The binder covered a strand, neighbouring helical surfaces and the C-terminal end of a bacterial GIY-YIG domain-containing protein. Every structure and change in binding described here came from computation, not experiment.

Target sequence: MDKHYVYIVKCKDDSLYTGYAKNVEQRVAKHNKGLGAKYTKVRRPVVLVYQEVYETKSEALKREYQIKQYSRNKKLALIKEG

Starting antibody Fv: VH: QVQLQQPGTDLVKPGASVKLSCKASGYTSDNVWMHWVKQRPGQGLEWIGNINLNTGGTNQNEKFKNKATLTVDKSSSTAYMHLSSLTSEDSAVYYCAIRLSDNIYWGQGTTLTVSS VL: DIVMTQSQKFMSTSVGDRVSVTCKASQNVLDEVAWYQQKPGQSPKALIYSATNRISGVPDRFTGSGSGTDFTLTISDVQSEDLTEYFCEQRFSPFPTFGGGTKLEIK

Here is the predicted structure of the unmutated complex.
């Protein structure tokens, strides 16, 4: 059964980046190698601070979109409360 | 005020399964995570996993991947933890907990005894 | 996993003393540490969140300090009800981990 991850990484400059992956550990490693995203490449190292696992890609992508719409403060609350 | 209701005790035989419940009330957040924590007698606390009471998303400690399954009934705000293939190592108190920005609330715990 | 180490399993103290319980993280966890008290037969009770913030209703004699990897819970003017067990927890990663606990005992 495939797992679908929605995650947040904290970047070197304290910014937050939300993403989707089938393997969150591999995806974070790619970010730290500069092979992940433009945003994170220049803000390395990044560290995983939050994740959620879903059984379907559809659920995970819907949740990723929702979290990307949150303010920084709401993302921080999600991280602290999760 | 947040309240977490758990059954007090359960006695089961080795090899059986059990479903532990935790009913949450008194919270207003639209993103509430229910955490499950194991404590064996005289031992420390071990995080099992969590479930989002609003979305059903989960996280789980790899140690419990094949032991515990977390589900939620969103309409009643009740989280469940299914423990399978019980052994004496599963005898413990199992807590549920909710973390909010200014406090952490714990259930009273369910004492599970696995005895032959 | 981030390991939280409470190197002192037992500490002896007396009522009225000042005692410090320490907790060391295996990597930088910023200020994302909570402290719990647990009396025998009871659920954990949160004392401190975010390393230094006292939970409402917790007596002023409980003070949290530290950041990064080294964290301390200090109890000033120890009361008899404080002679119980204390745990730290990191919540920096998506996989929270607890320290092994420190029991305060009567000297």
């Amino acid at each position: 059964m495939d797992k679908h991850y929605v995650y947040i990484v904290k970047c070197k400059d304290d910014s937050l980046y939300t993403g989707y992956a089938k393997n969150v550990e591999q995806r974070v490693a790619k970010h730290n190698k500069g092979l992940g995203a433009k945003y994170t490449k220049v803000r390395r190292p990044v560290v995983l601070v939050y994740q959620e696992v879903y059984e379907t890609k559809s659920e995970a992508l819907k949740r990723e979109y929702q979290i990307k719409q949150y303010s920084r403060n709401k993302k921080l609350a999600l991280i602290k409360e999760g | 005020q947040v309240q977490l209701q758990q059954p007090g005790t359960d006695l089961v035989k080795p090899g059986a399964s059990v479903k532990l419940s935790c009913k949450a009330s008194g919270y207003t957040s639209d993103n509430v995570w229910m955490h499950w924590v194991k404590q064996r007698p005289g031992q420390g606390l071990e995080w099992i996993g969590n479930i989002n009471l609003n979305t059903g998303g989960t996280n789980q400690n790899e140690k419990f991947k094949n032991k515990a399954t977390l589900t939620v009934d969103k309409s009643s705000s009740t989280a469940y933890m299914h423990l399978s293939s019980l052994t004496s190592e599963d005898s413990a108190v199992y807590y549920c907990a909710i973390r909010l920005s200014d406090n952490i609330y714990w259930g009273q715990g369910t004492t599970l005894t696995v005895s032959s | 996993d981030i390991v939280m180490t409470q190197s002192q399993k037992f500490m002896s103290t007396s009522v009225g003393d000042r005692v410090s319980v320490t907790c060391k993280a295996s990597q930088n966890v910023l200020d994302e540490v909570a402290w719990y008290q647990q009396k025998p037969g009871q659920s954990p009770k949160a004392l401190i969140y975010s390393a230094t913030n006292r939970i409402s209703g917790v007596p002023d004699r409980f003070t949290g300090s530290g950041s990064g990897t080294d964290f301390t819970l200090t109890i000033s003017d120890v009361q008899s009800e404080d002679l119980t067990e204390y745990f730290c927890e990191q919540r920096f990663s998506p996989f929270p981990t607890f320290g092994g606990g420190t029991k305060l005992e009567i000297k």

Residues are numbered sequentially along each chain. H: and L: mark the binder's heavy and light chains, and unprefixed residues belong to the target. At the outset, CDR-H2 and CDR-L3 lay along the strand from Leu48 to Tyr54, CDR-H1 reached Arg63, Tyr70 and Leu78, and CDR-H3 met Glu81. Each design was compared with its parent, the best design up to that point.

## Design 1

Binding was evaluated for H:D30W with L:F92M, which were predicted to hurt it greatly. In the parent, H:Asp30 formed a salt bridge with Lys74, and L:Phe92 packed against Val47 and Val49. Tryptophan could not supply that charge, and methionine replaced a flat ring with a flexible chain. No reliable pose emerged to separate their effects.

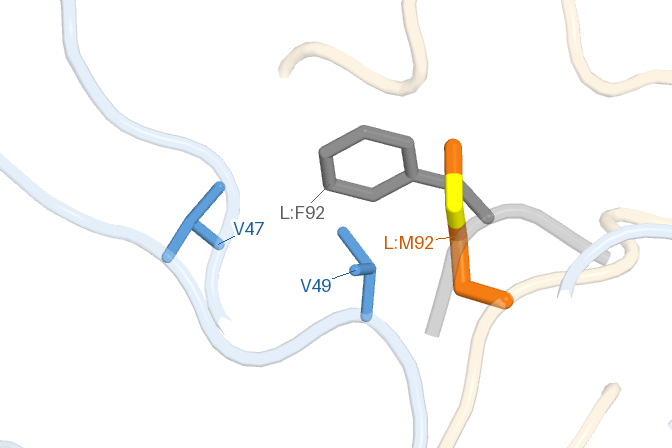
L:F92M is overlaid on the parent pose near Val47 and Val49, with the old side chain gray, the new one orange and target residues blue. Throughout, dashed lines are the polar contacts of just the one model drawn; a bond that most other predictions lack is treated as absent in the text.

## Design 2

The modeled complex suggested that H:N50T with H:N59S greatly loosened binding. In CDR-H2, H:Asn50 had only grazed Gly82, whereas H:Asn59 had hydrogen-bonded to both the backbone and side chain of Gln51. Serine may have been too short to do the same, although the pose was too uncertain to tell.

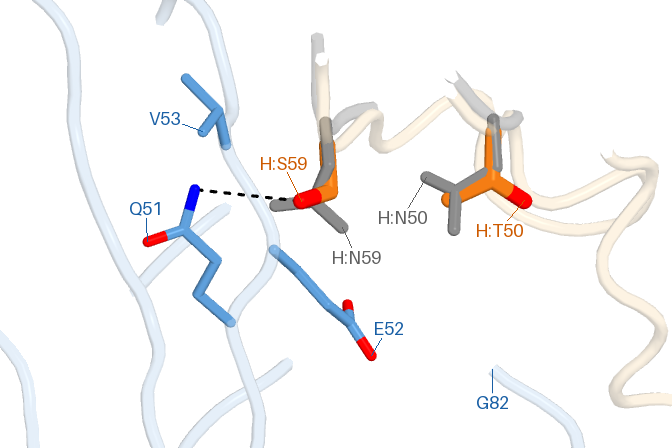
H:N59S and H:N50T are shown with Gln51, Glu52, Val53 and Gly82.

## Design 3

H:R99G gave what was likely a far poorer binder than the parent, with no dependable pose. H:Arg99 had packed against Glu81. Glycine removed that packing, took away a positive charge near an acidic residue and probably made CDR-H3 more flexible. Any of these could have contributed.

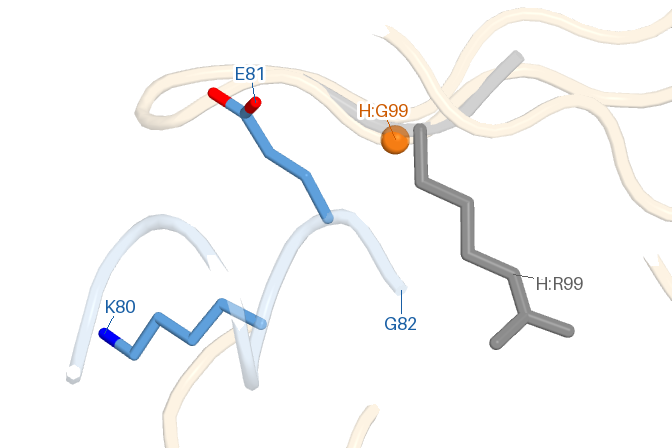
H:R99G is shown with Lys80, Glu81 and Gly82.

## Design 4

Evaluation of H:N31W with L:P94V predicted much weaker binding. H:Asn31 had hydrogen-bonded to Arg63 and Tyr70 while resting on Leu78, and L:Pro94 had lain against Leu48 through Gln51. The variant could not be placed reliably, but a bulky indole seemed a poor substitute for a small amide between polar partners.

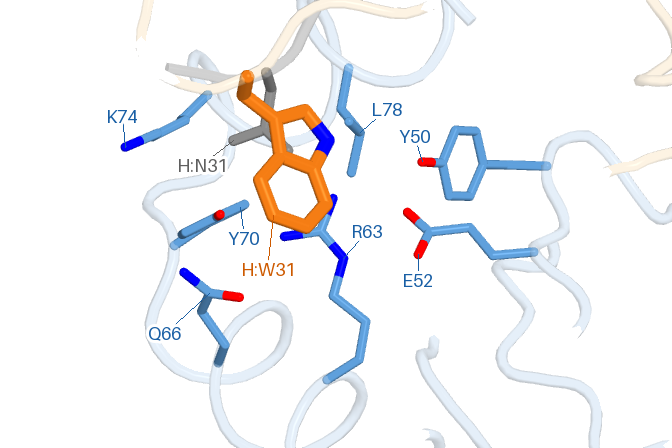
H:N31W is overlaid on the parent pose near Arg63, Tyr70 and Leu78.

## Design 5

Modeling suggested that H:T58N with H:R99L loosened binding severely. H:Thr58 had made a backbone-to-backbone hydrogen bond with Val53, which asparagine could in principle retain. Leucine preserved some bulk where H:Arg99 had met Glu81, but no charge. With no trustworthy pose, the loss could only tentatively be linked to the missing arginine.

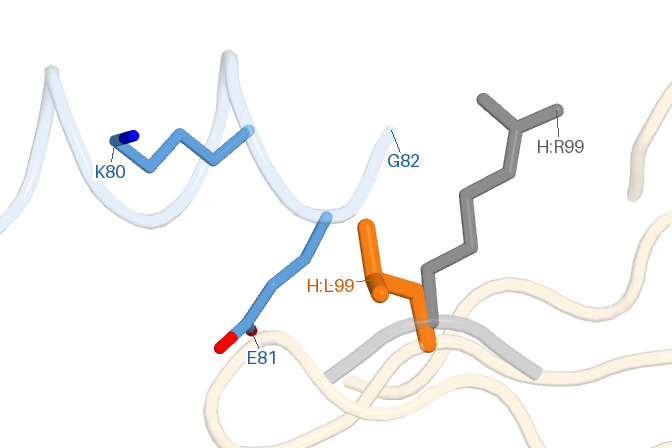
H:R99L is overlaid on the parent pose beside Lys80, Glu81 and Gly82.

## Design 6

The design carrying H:G57Y and L:E32R was expected to be a far poorer binder, and its position on the target was unresolved. H:Gly57 had lightly touched Val53 and Tyr54, and L:Glu32 had brushed Lys80. Tyrosine may have crowded the strand or strained CDR-H2, while arginine brought a like charge near the lysine.

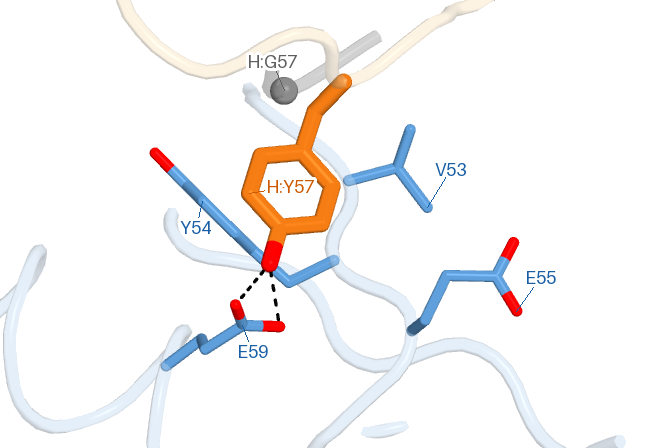
H:G57Y is shown with Val53, Tyr54, Glu55 and Glu59.

## Design 7

When H:S101P and L:R91I were evaluated together, predicted binding fell sharply. The backbone of H:Ser101 had hydrogen-bonded to Glu81, and L:Arg91 had made marginal contact with Lys80. Proline restricts the backbone and lacks an amide hydrogen, so it may have disrupted that bond, while isoleucine removed a polar group. No credible pose was available to check either idea.

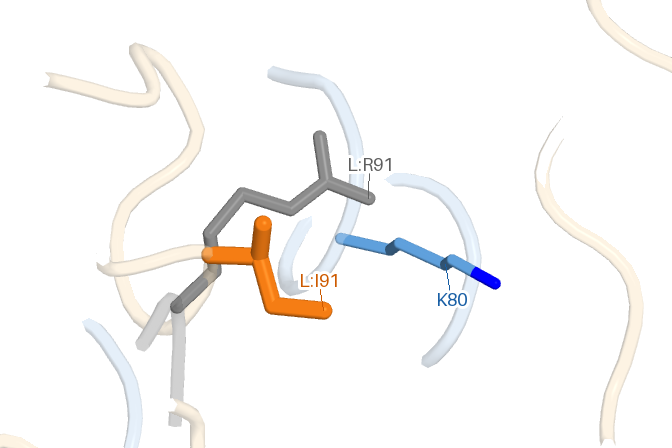
L:R91I is shown beside Lys80.

## Design 8

The model indicated that L:R91Q with L:P94H loosened binding. Both lay in CDR-L3, where glutamine removed the charge of L:Arg91 near Lys80 and histidine replaced the proline packed along Leu48 through Gln51. A polar ring may have suited this largely nonpolar stretch poorly, but the pose remained uncertain.

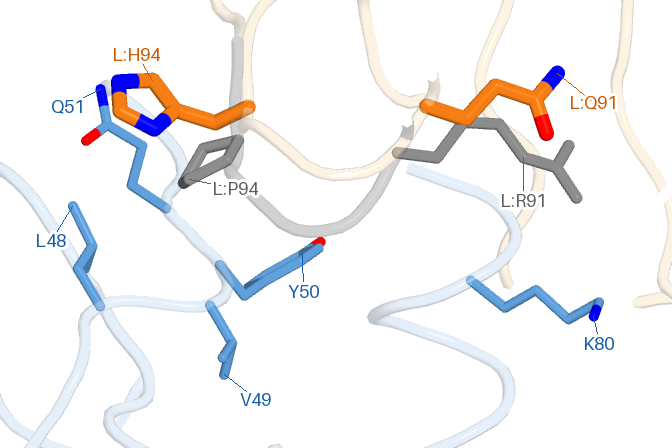
L:P94H and L:R91Q are shown with Leu48 through Gln51 and Lys80.

## Design 9

H:T58I with H:S101Y likely made a poorer binder than the parent. Both new residues kept their predecessors' backbone hydrogen bonds, to Val53 and Glu81 respectively. H:His35 gained contacts with Glu81 and Gly82, while H:Asn59 lost its bond to the Gln51 backbone. These mixed changes did not clearly explain the decline.

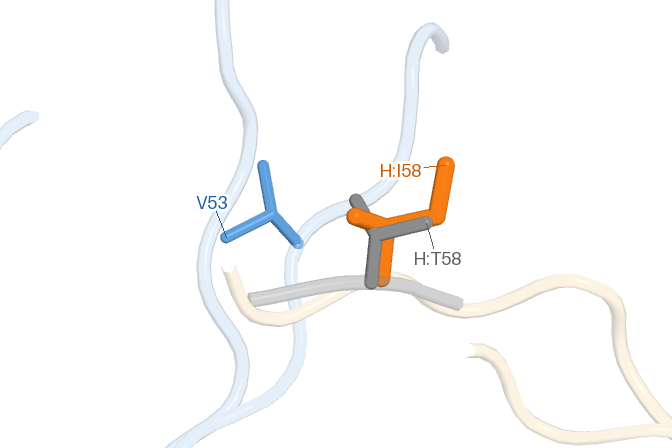
H:T58I is shown beside Val53.

## Design 10

Binding was assessed for H:G57I with H:L100K, which were predicted to damage it severely. The original residues had made only glancing contacts, H:Gly57 with Val53 and Tyr54, and H:Leu100 with Glu81. No convincing pose formed, despite the opportunity for lysine to pair with glutamate. As with tyrosine earlier, a large side chain may not have fitted in place of glycine.

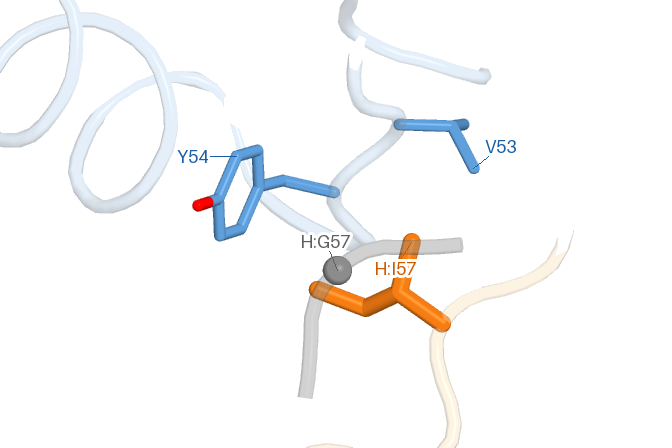
H:G57I is shown with Val53 and Tyr54.

## Design 11

The modeled complex suggested that H:W33K greatly tightened binding. In CDR-H1, H:Trp33 had hydrogen-bonded to Tyr50 and packed against Tyr50, Glu52 and Gly82. Lysine kept only the packing on Tyr50 and Gly82. H:His35 gained packing on Gly82, but the H:Asp30 salt bridge to Lys74 and two contacts with Gln51 disappeared.

The contacts alone therefore did not account for the gain. A slender, positive side chain plausibly suited a site bordered by Glu52, Glu81 and the chain terminus. This design became the parent.

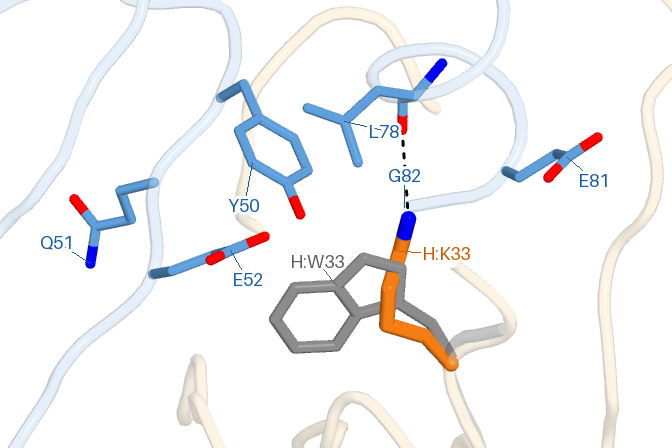
H:W33K is shown with Tyr50, Glu52, Glu81 and Gly82.

## Design 12

L:L30Q with L:E32K gave a binder predicted to be far poorer than the new parent. In CDR-L1, L:Leu30 had skimmed Lys10, and L:Glu32 had by now formed a salt bridge with Lys80. The pose shifted, so that L:Gln30 hydrogen-bonded to the Leu48 backbone and L:Lys32 merely grazed Val49.

H:Asn31 lost Tyr70 and Leu78, and H:Lys33 lost Tyr50. New packing elsewhere apparently did not compensate. Charge reversal near Lys80 was a plausible cause, consistent with Design 6, although neither design isolated it.

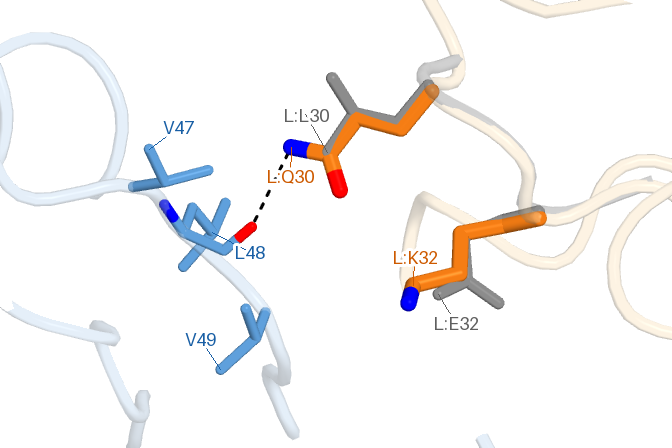
L:L30Q and L:E32K are shown near Val47, Leu48 and Val49, with the parent overlaid on the new pose.

## Design 13

Binding was evaluated for L:L30E, which was predicted neither to help nor to hurt. Glutamate turned leucine's faint contact with Lys10 into a salt bridge, but also approached the like-charged Asp14. H:Lys33 gained a bond to the Glu81 backbone, while H:Asn50 lost its bond to Gly82 and H:Arg99 its packing on Glu81. The effects may have cancelled, and the parent was retained.

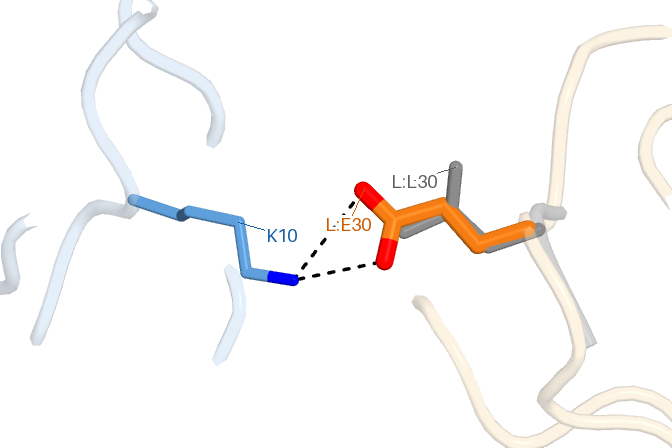
L:L30E is shown beside Lys10.

## Design 14

According to the model, H:N31W with H:T58L loosened binding drastically and left no well-defined pose. Tryptophan again replaced the amide bonded to Arg63 and Tyr70, while leucine replaced the threonine whose backbone paired with Val53. The repeated decline suggested that H:31 was short of room, though tryptophan was never tried there alone.

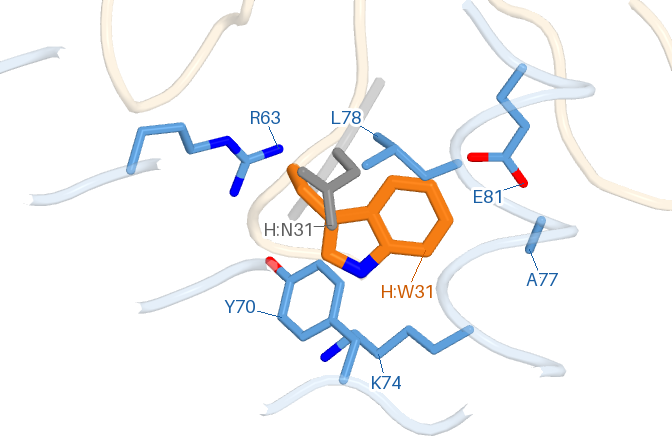
H:N31W is shown with Arg63, Tyr70, Lys74 and Leu78.

## Design 15

H:K33W with H:S101N was likely a poorer binder than the parent. H:Asn101 kept serine's backbone bond to Glu81. Tryptophan regained its Tyr50 hydrogen bond and Glu52 packing, and the H:Asp30 salt bridge returned, but L:Glu32 lost Lys80 and H:Asn50 lost Gly82. The result agreed with the preference for lysine in Design 11, although the second substitution could have contributed.

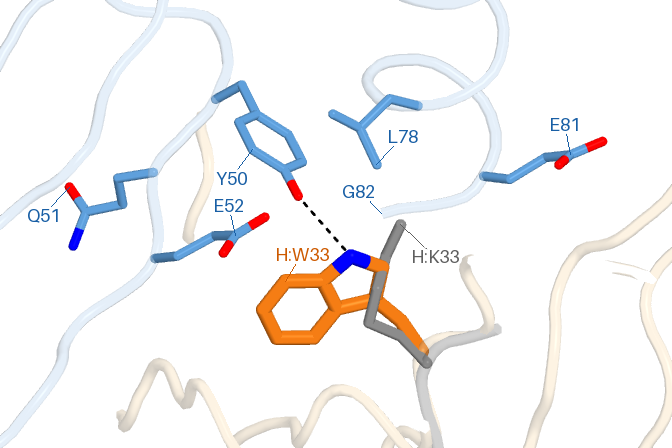
H:K33W is shown with Tyr50, Glu52, Glu81 and Gly82.

## Design 16

Evaluation of H:N31D with L:R91K predicted that the pair helped binding. Aspartate converted asparagine's hydrogen bond with Arg63 into a salt bridge, kept the Tyr70 bond and Leu78 packing, and added packing on Tyr70. It gained charge with almost no change in shape, though it lay near the like-charged Glu52.

Where L:Arg91 had scarcely reached Lys80, L:Lys91 packed against it and hydrogen-bonded to the backbones of Ile79 and Lys80. Exposed carbonyls at a helix end generally suit an ammonium group. Either substitution could have driven the gain, and both were carried forward.

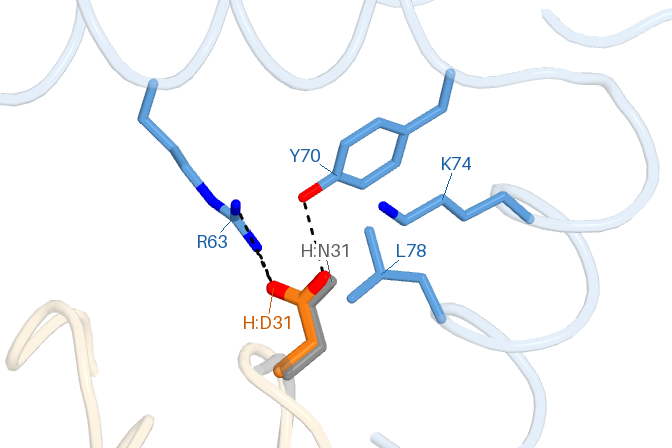
H:N31D is shown with Arg63, Tyr70, Lys74 and Leu78.

## Design 17

Modeling suggested that H:K33H with L:L30E greatly loosened binding, and the complex could not be placed with confidence. H:Lys33 had packed on Tyr50 and Gly82, while L:Leu30 had only brushed Lys10. Because L:L30E had been neutral in an earlier parent, histidine was the likelier cause. Like tryptophan, it offered a rigid ring without lysine's dependable positive charge.

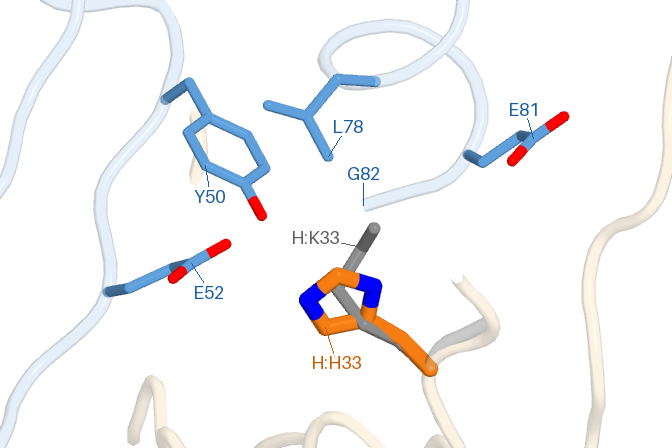
H:K33H is overlaid on the parent pose near Tyr50, Glu52, Glu81 and Gly82.

## Design 18

H:S101L with L:P94M gave what was likely a better binder than the parent. In that parent, H:Ser101 only grazed Ala77 and Glu81. Leucine packed against Ala77 and Lys80 and restored the backbone bond to Glu81. Methionine kept proline's packing on Leu48, Val49 and Tyr50 and extended it to Gln51.

The added nonpolar contact may have outweighed packing lost by H:His35 on Gly82, L:Phe92 on Val47 and L:Phe95 on Gln51. Neither substitution was isolated, and both were kept.

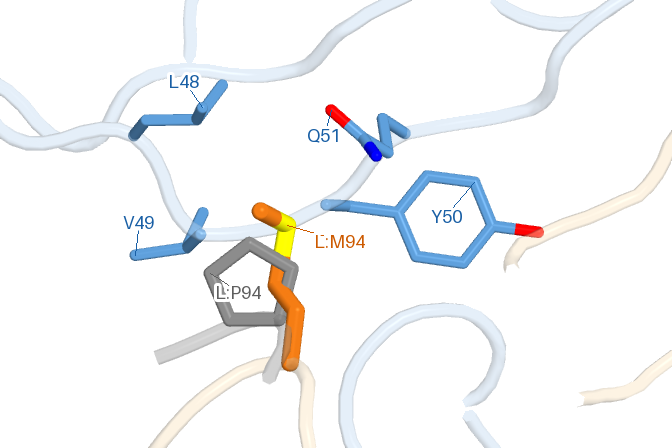
L:P94M is shown with Leu48, Val49, Tyr50 and Gln51.

## The final design

Design 18 was the best overall, combining H:N31D, H:W33K, H:S101L, L:R91K and L:P94M. Its interface was modeled with confidence, and it was predicted to bind far better than the starting Fv.

Final sequence: VH: QVQLQQPGTDLVKPGASVKLSCKASGYTSDDVKMHWVKQRPGQGLEWIGNINLNTGGTNQNEKFKNKATLTVDKSSSTAYMHLSSLTSEDSAVYYCAIRLLDNIYWGQGTTLTVSS VL: DIVMTQSQKFMSTSVGDRVSVTCKASQNVLDEVAWYQQKPGQSPKALIYSATNRISGVPDRFTGSGSGTDFTLTISDVQSEDLTEYFCEQKFSMFPTFGGGTKLEIK

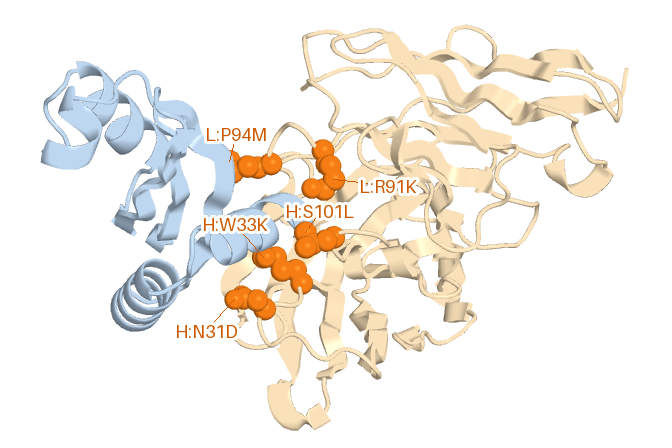
The whole final complex is shown with the target pale blue, the binder pale orange and the side chains that differ from the start as orange spheres.

The predictions favored a binder that held both the strand and the target's C-terminal end. The clearest single preference was for a slender, positive lysine at H:33, which in the final model packed on Tyr50 and Gly82 and hydrogen-bonded to Tyr50. Around the terminus, they favored H:Arg99 against Glu81, an acid at L:32 for Lys80, and backbone hydrogen bonds made by H:His35 and H:Asn50. Along the strand, H:Thr55, H:Thr58 and H:Asn59 bonded to Tyr54, Val53 and Gln51, respectively.

With evidence only from paired substitutions, the predictions also favored a small acid at H:31 for Arg63 and Tyr70, lysine at L:91 for the Lys80 backbone, and flexible nonpolar side chains at H:101 and L:94 for Ala77 and the strand. They argued against rings at H:33 and glycine at H:99 and, less directly, against bulk at H:31 or H:57, proline at H:101 and positive charge at L:32.